# Swapping side chains on a nanobody against a bacterial ABM domain protein

A tryptophan on one of the target's strands marked the binding site, which also took in helices rich in charged side chains. The target was a bacterial ABM domain-containing protein, and the binder a nanobody, numbered sequentially along its chain. All structures and outcomes here came from computational prediction, not from experiment.

Target: MEHKVFVYVWEFIVKRAKQKDFEKAYGPQGEWVKLFSQGKGYLGTELHQDQVNPRRYITIDYWRSRQDRDTFRSTFAHEFQRLDALCESFTVQEKFLGDFDCFTNRLPSCQ

Starting nanobody: QVQLQESGGGLVQPGGSLRLSCAASGRVENIYKMSWFRQAPGKEREFVAVATKLGGLTFYADSVQGRFTVSRDDAKNTVYLQMNSLKPEDTAVYYCAIRQYGPSGRFRQYWGQGTQVTVSA

Predicted complex (target, then binder):
Amino acid sequence: MEHKVFVYVWEFIVKRAKQKDFEKAYGPQGEWVKLFSQGKGYLGTELHQDQVNPRRYITIDYWRSRQDRDTFRSTFAHEFQRLDALCESFTVQEKFLGDFDCFTNRLPSCQ
Amino acid sequence: QVQLQESGGGLVQPGGSLRLSCAASGRVENIYKMSWFRQAPGKEREFVAVATKLGGLTFYADSVQGRFTVSRDDAKNTVYLQMNSLKPEDTAVYYCAIRQYGPSGRFRQYWGQGTQVTVSA
Repeated sequence: MEHKVFVYVWEFIVKRAKQKDFEKAYGPQGEWVKLFSQGKGYLGTELHQDQVNPRRYITIDYWRSRQDRDTFRSTFAHEFQRLDALCESFTVQEKFLGDFDCFTNRLPSCQ
Repeated sequence: QVQLQESGGGLVQPGGSLRLSCAASGRVENIYKMSWFRQAPGKEREFVAVATKLGGLTFYADSVQGRFTVSRDDAKNTVYLQMNSLKPEDTAVYYCAIRQYGPSGRFRQYWGQGTQVTVSA
């Protein structure tokens, strides 16, 4: 069965000394997932580490719809901005890669 | 679009102080954080400090905690970095950065061109 969900993607270059802190915050049991889980329509997050440059990471955040993600960001704006600012110390570079429609043959398992 | 103008860099002796400024102009609505980074010759750029709009929160790199203070003047769309007790290892080009959050989740990030800070005897 094919499913369409909304995703957005970030790329990070992480400071070597802060890789463990970054992985803790951005990983599947991290503070970002805890925050996003309070949003209606949140489906899950993937953290990918580049096998060639281990300081390069991609996050993919899954939402039922763009509207649910936008509602979350407005409802939790203060908490989002606090965590975003706190985490800036872990990275050398952060790049927003875009918003996407994700066509997939599997349901996201996160709730 | 946003233009950033940094100022306040210079040469100072160890133990001295400098105050950096970064003024944003242009389409400055919805700037939600303003940050300082620095880059020394031969090193990668590193985070120094950030100030948020909501809640007025500030965060600092460990190497500058207690010596540097970031602040904002929202009426002027300006961020400041007060640098006290300067050390030779603080020598770097200091960059201002801002992030705007727009509708529909789009982000825009702008960087200044940098201002040199040199700490030497």

At the start, the nanobody's CDR3 lay against that tryptophan, W10, while CDR1 and CDR2 met the target's helical stretch from A77 to E88. A script chose the swaps, and each mutant was built on and compared with the working design, the best so far.

## L54I and Y101R

This mutant was predicted to bind more weakly. In CDR2, isoleucine kept target H78 and Q81 and added a backbone hydrogen bond to Q81, but lost A77. In CDR3, Y101 had rested on target R73, whereas arginine found no stable partner. Either loss may have mattered.

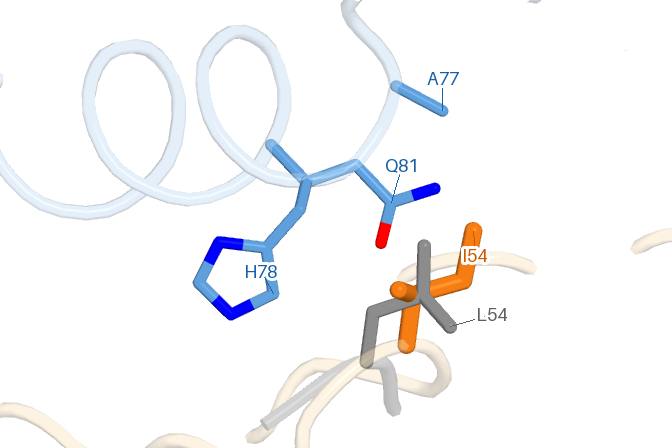
L54I beside target A77, H78 and Q81, with the old side chain gray, the new one orange and target residues blue. Only one of the repeated predictions is pictured each time, with dashes for its possible hydrogen bonds; a bond that most other predictions lack is treated as absent in the text.

## R99L and G105R

Predicted binding became much weaker with these CDR3 swaps. Leucine still touched target W10 but could not replace R99's salt bridges to D84 and E94, although the binder's K33 picked up E94. Arginine at 105 lost glycine's backbone hydrogen bond to target R73.

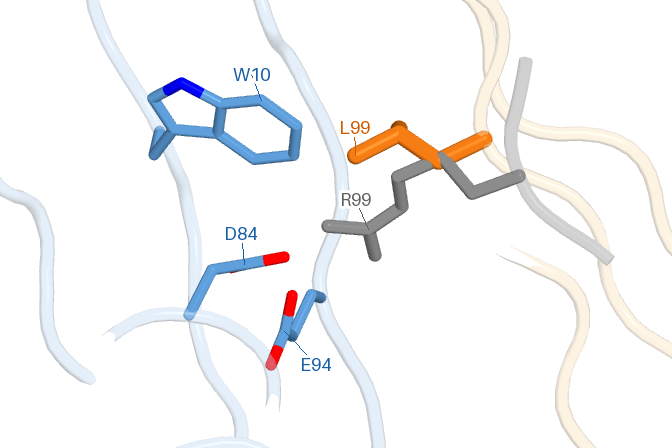
R99L with target W10, D84 and E94.

## F107K

On its own, this CDR3 swap was predicted to bind far more weakly. Phenylalanine had nestled among target W10, R73, F80 and F96. Lysine touched Y8 and W10 and brought its positive charge near R69 and R73, so repulsion probably compounded the lost packing.

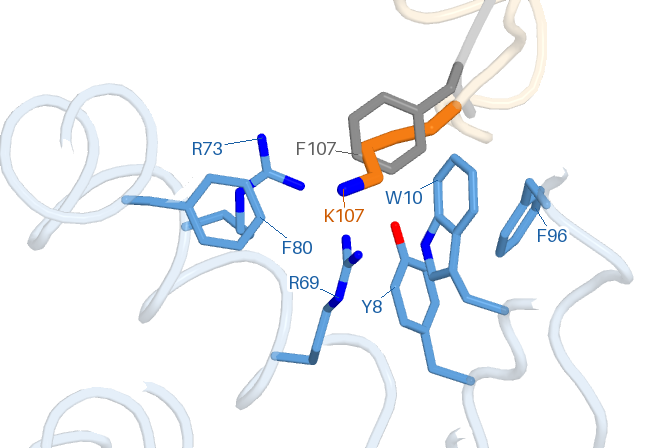
F107K among target Y8, W10, R69, R73, F80 and F96.

## G55S and Y101N

The prediction for this pair was weaker binding. In CDR2, serine only grazed target H78, as glycine had. Asparagine at 101 gave up the contact with target R73, the more visible change, though neither swap was tested alone.

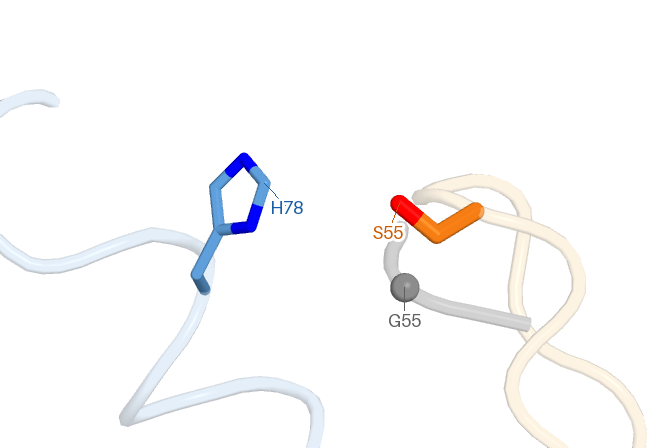
G55S near target H78.

## Y32L and R99F

This mutant was expected to bind much more weakly. In CDR1, Y32 had packed on target Q81 and hydrogen-bonded to D84, while leucine hardly reached the surface. Phenylalanine at 99 kept target W10 without the salt bridges. Both swaps thus removed polar partners from the target's acidic patch, a plausible cost.

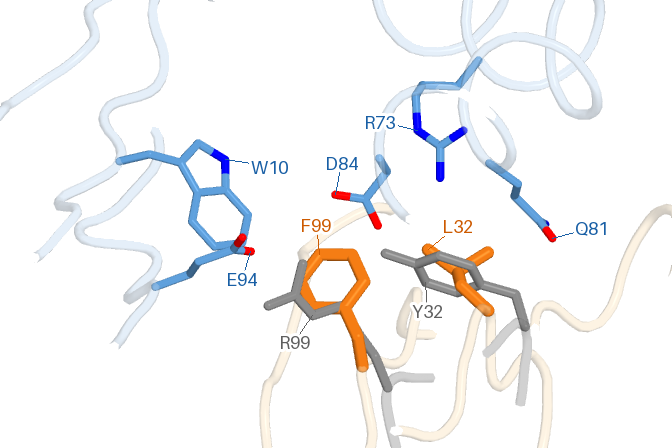
R99F and Y32L with target W10, R73, Q81, D84 and E94.

## G55I and F107K

Far weaker binding was predicted here. The complex could not be modelled with confidence, so no contacts could be interpreted. F107K had already been costly alone, leaving the isoleucine's role unknown.

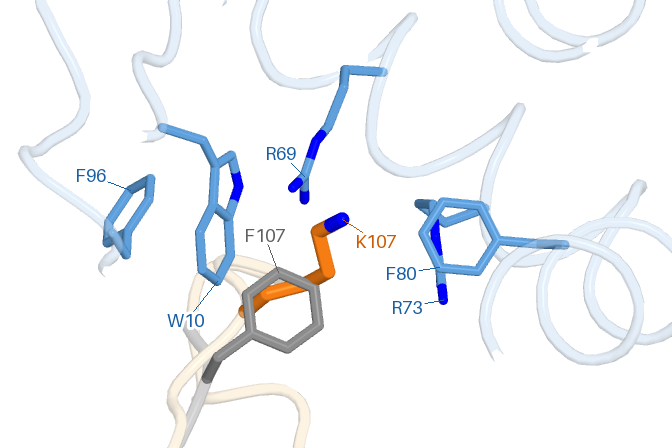
F107K with target W10, R69, R73, F80 and F96.

## L57D and Y101F

This mutant was predicted to bind more tightly and became the working design. In CDR2, leucine had simply leaned on target R82; aspartate kept that contact and added a salt bridge to R82 and a hydrogen bond to H78. Phenylalanine at 101 had no lasting contact. The new charge pair was the likelier source of the gain, though it was not isolated.

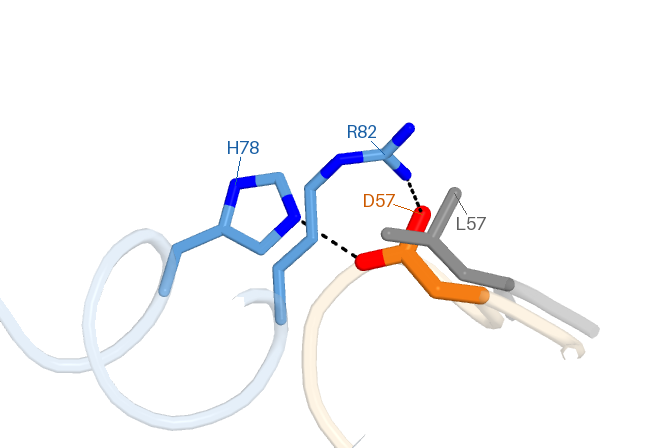
L57D beside target H78 and R82.

## Y32N and G55Y

Together these swaps were predicted to bind far more weakly. Asparagine packed against and hydrogen-bonded to target Q81 but lost the bond to D84. Tyrosine at 55 gained packing on target H78. The contacts did not readily explain so large a drop.

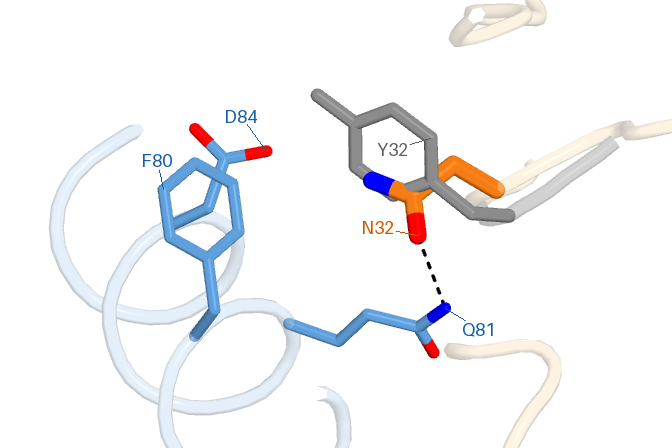
Y32N with target F80, Q81 and D84.

## P103A and R106P

Predicted binding was about unchanged, and these CDR3 swaps were not kept. Neither residue at 103 held on to the target. Proline at 106 gained target F96 just as the binder's F107 lost it, perhaps an even trade.

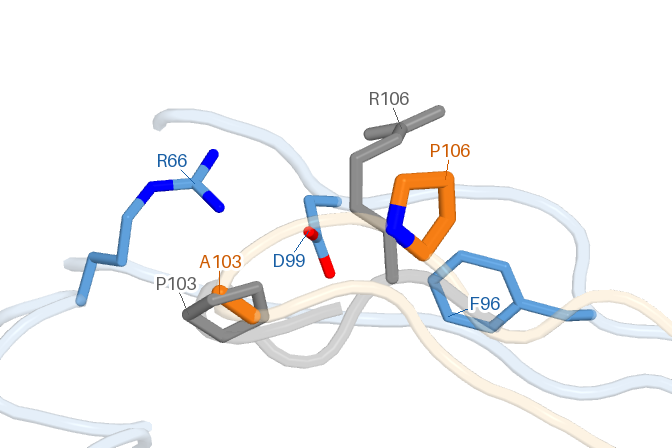
R106P and P103A near target R66, F96 and D99.

## L54Y and R99N

Here the model predicted much weaker binding. Tyrosine preserved leucine's contacts with target A77, H78 and Q81. Asparagine at 99 lost W10 and both salt bridges, and the binder's Y32 lost its bond to target D84. A third large setback involving R99 pointed to that arginine, although it was never changed alone.

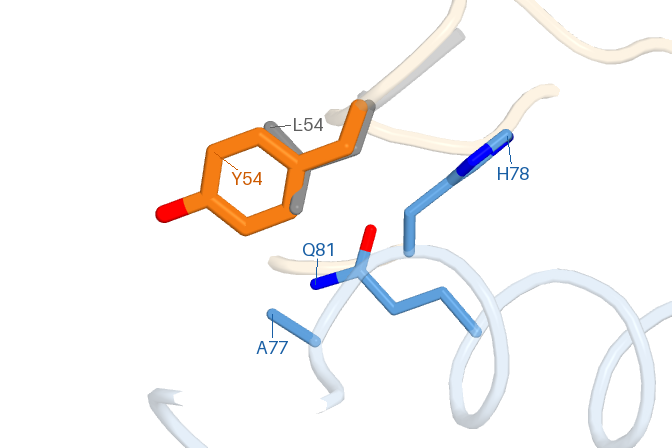
L54Y against target A77, H78 and Q81.

## G55I and D57N

This mutant, too, was predicted to bind much more weakly. Uncharged asparagine lost the salt bridge to target R82 and the hydrogen bond to H78. Isoleucine made no stable contact, and the binder's neighbouring L54 lost some of its hold. Both the missing charge and a disturbed loop may have contributed.

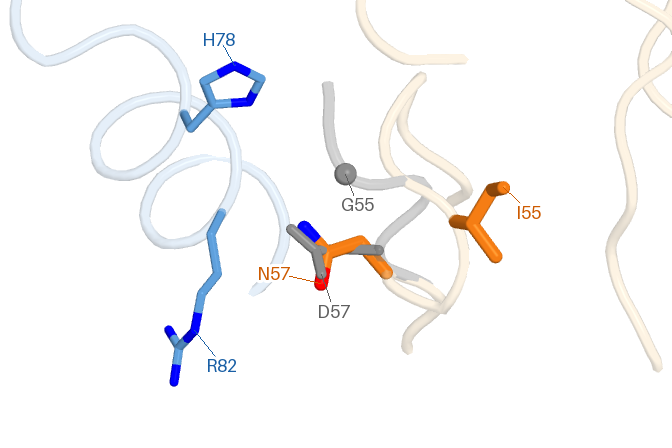
D57N and G55I near target H78 and R82.

## F59M

This single CDR2 swap weakened predicted binding. Phenylalanine had covered target R82, A85 and L86, while methionine reached only the last two, and the binder's F107 also lost target F96. A broad, rigid ring seemed to suit this helix face better than a flexible chain.

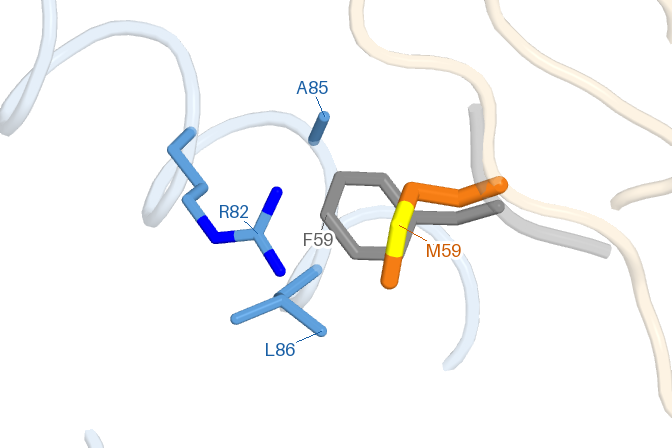
F59M over target R82, A85 and L86.

## K53V and R106S

The pair was predicted to bind more tightly and was carried forward. Neither position, in CDR2 and CDR3 respectively, had more than a glancing contact before or after. Elsewhere, the binder's Y32 gained packing on target D84 and its F101 on target F80. The benefit may have been indirect, through loop shape or reduced positive charge near the target's arginines.

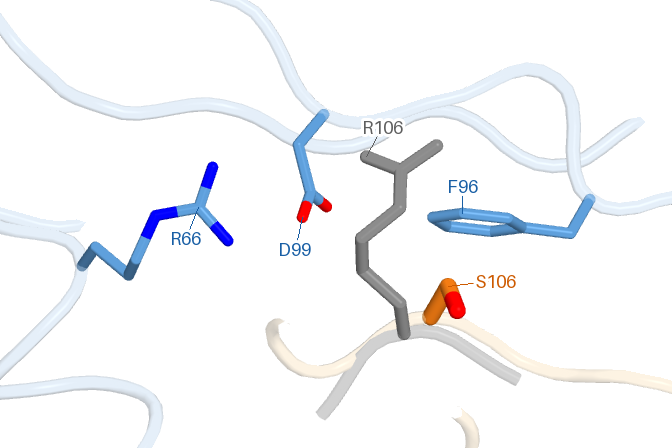
R106S near target R66, F96 and D99.

## S104Q and F107Y

Predicted binding stayed about level, so the working design stood. Glutamine kept the bond to target R66, which ran through the binder's backbone. Tyrosine retained target W10, F80 and F96 and hydrogen-bonded to R73, but the binder's Y32 lost D84, possibly offsetting any gain.

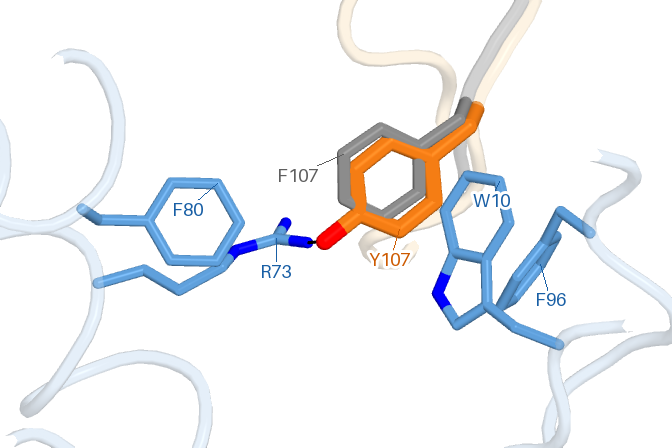
F107Y among target W10, R73, F80 and F96.

## F107P

Proline here was predicted to bind more tightly and entered the working design. It kept target W10 and F96 but gave up R73 and F80. Contacts shifted elsewhere: the binder's K33 gained packing on target D84 and E88, and its T52 on Q81, while its Y32 lost D84. The rigid ring may have shaped CDR3 and reseated the nanobody, since local contacts alone did not explain the gain.

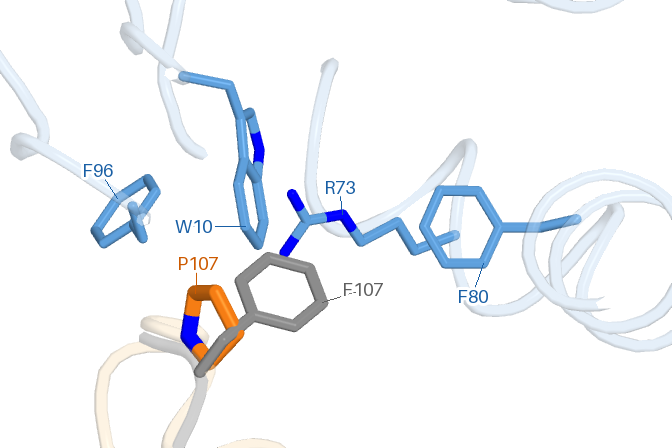
F107P with target W10, R73, F80 and F96.

## P107L

Weaker binding was predicted for leucine, so proline stayed. Leucine touched target W10 and F80 instead of W10 and F96, and the packing recently gained by the binder's K33 and T52 disappeared. Proline's shape apparently offered something beyond a nonpolar surface.

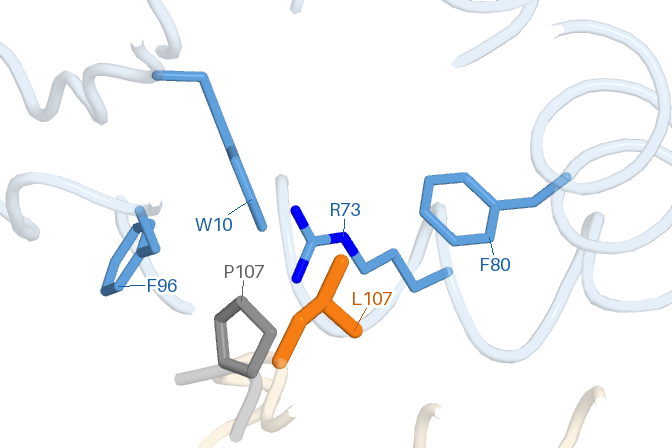
P107L with target W10, R73, F80 and F96.

## What the predictions favor for this target

The best design carried K53V, L57D, Y101F, R106S and F107P. It was predicted to bind far more tightly than the start, with a confidently modelled interface.

Final nanobody: QVQLQESGGGLVQPGGSLRLSCAASGRVENIYKMSWFRQAPGKEREFVAVATVLGGDTFYADSVQGRFTVSRDDAKNTVYLQMNSLKPEDTAVYYCAIRQFGPSGSPRQYWGQGTQVTVSA

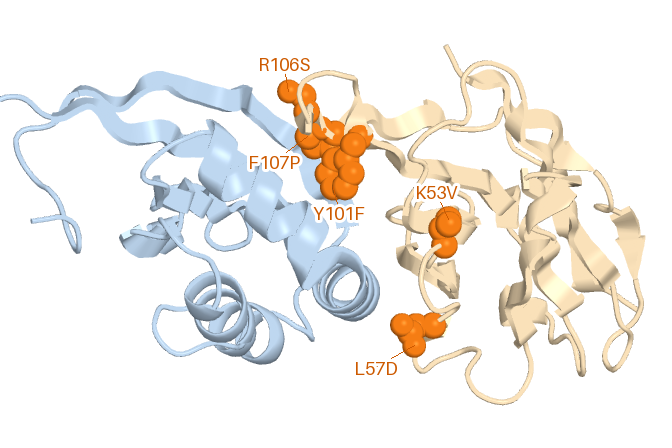
The final complex, with the target pale blue, the binder pale orange and side chains that differ from the start as orange spheres.

The predictions favored matching the target's charges. In the final model, binder R99 paired with target E94 while resting on W10, binder K33 paired with D84 and E88, and binder D57 with R82. Framework E44, E46 and D62 met target R55, K15 and K18, although these and K33 were never varied.

Packing supplied much of the rest. Target W10 and F96 were best served by proline at binder position 107, with aromatic rings also workable. Phenylalanine at 59 suited target R82, A85 and L86, and F101 came to lie on target R73 and F80. CDR3's backbone bonded to target R66 and R73.

The clearest thing to avoid was lysine at 107, close to target R69 and R73; leucine there and methionine at 59 were smaller setbacks. Every mutant that replaced binder Y32, G55, D57 or R99 was also predicted to bind more weakly, but each carried a second swap, so the case for keeping those residues was less direct.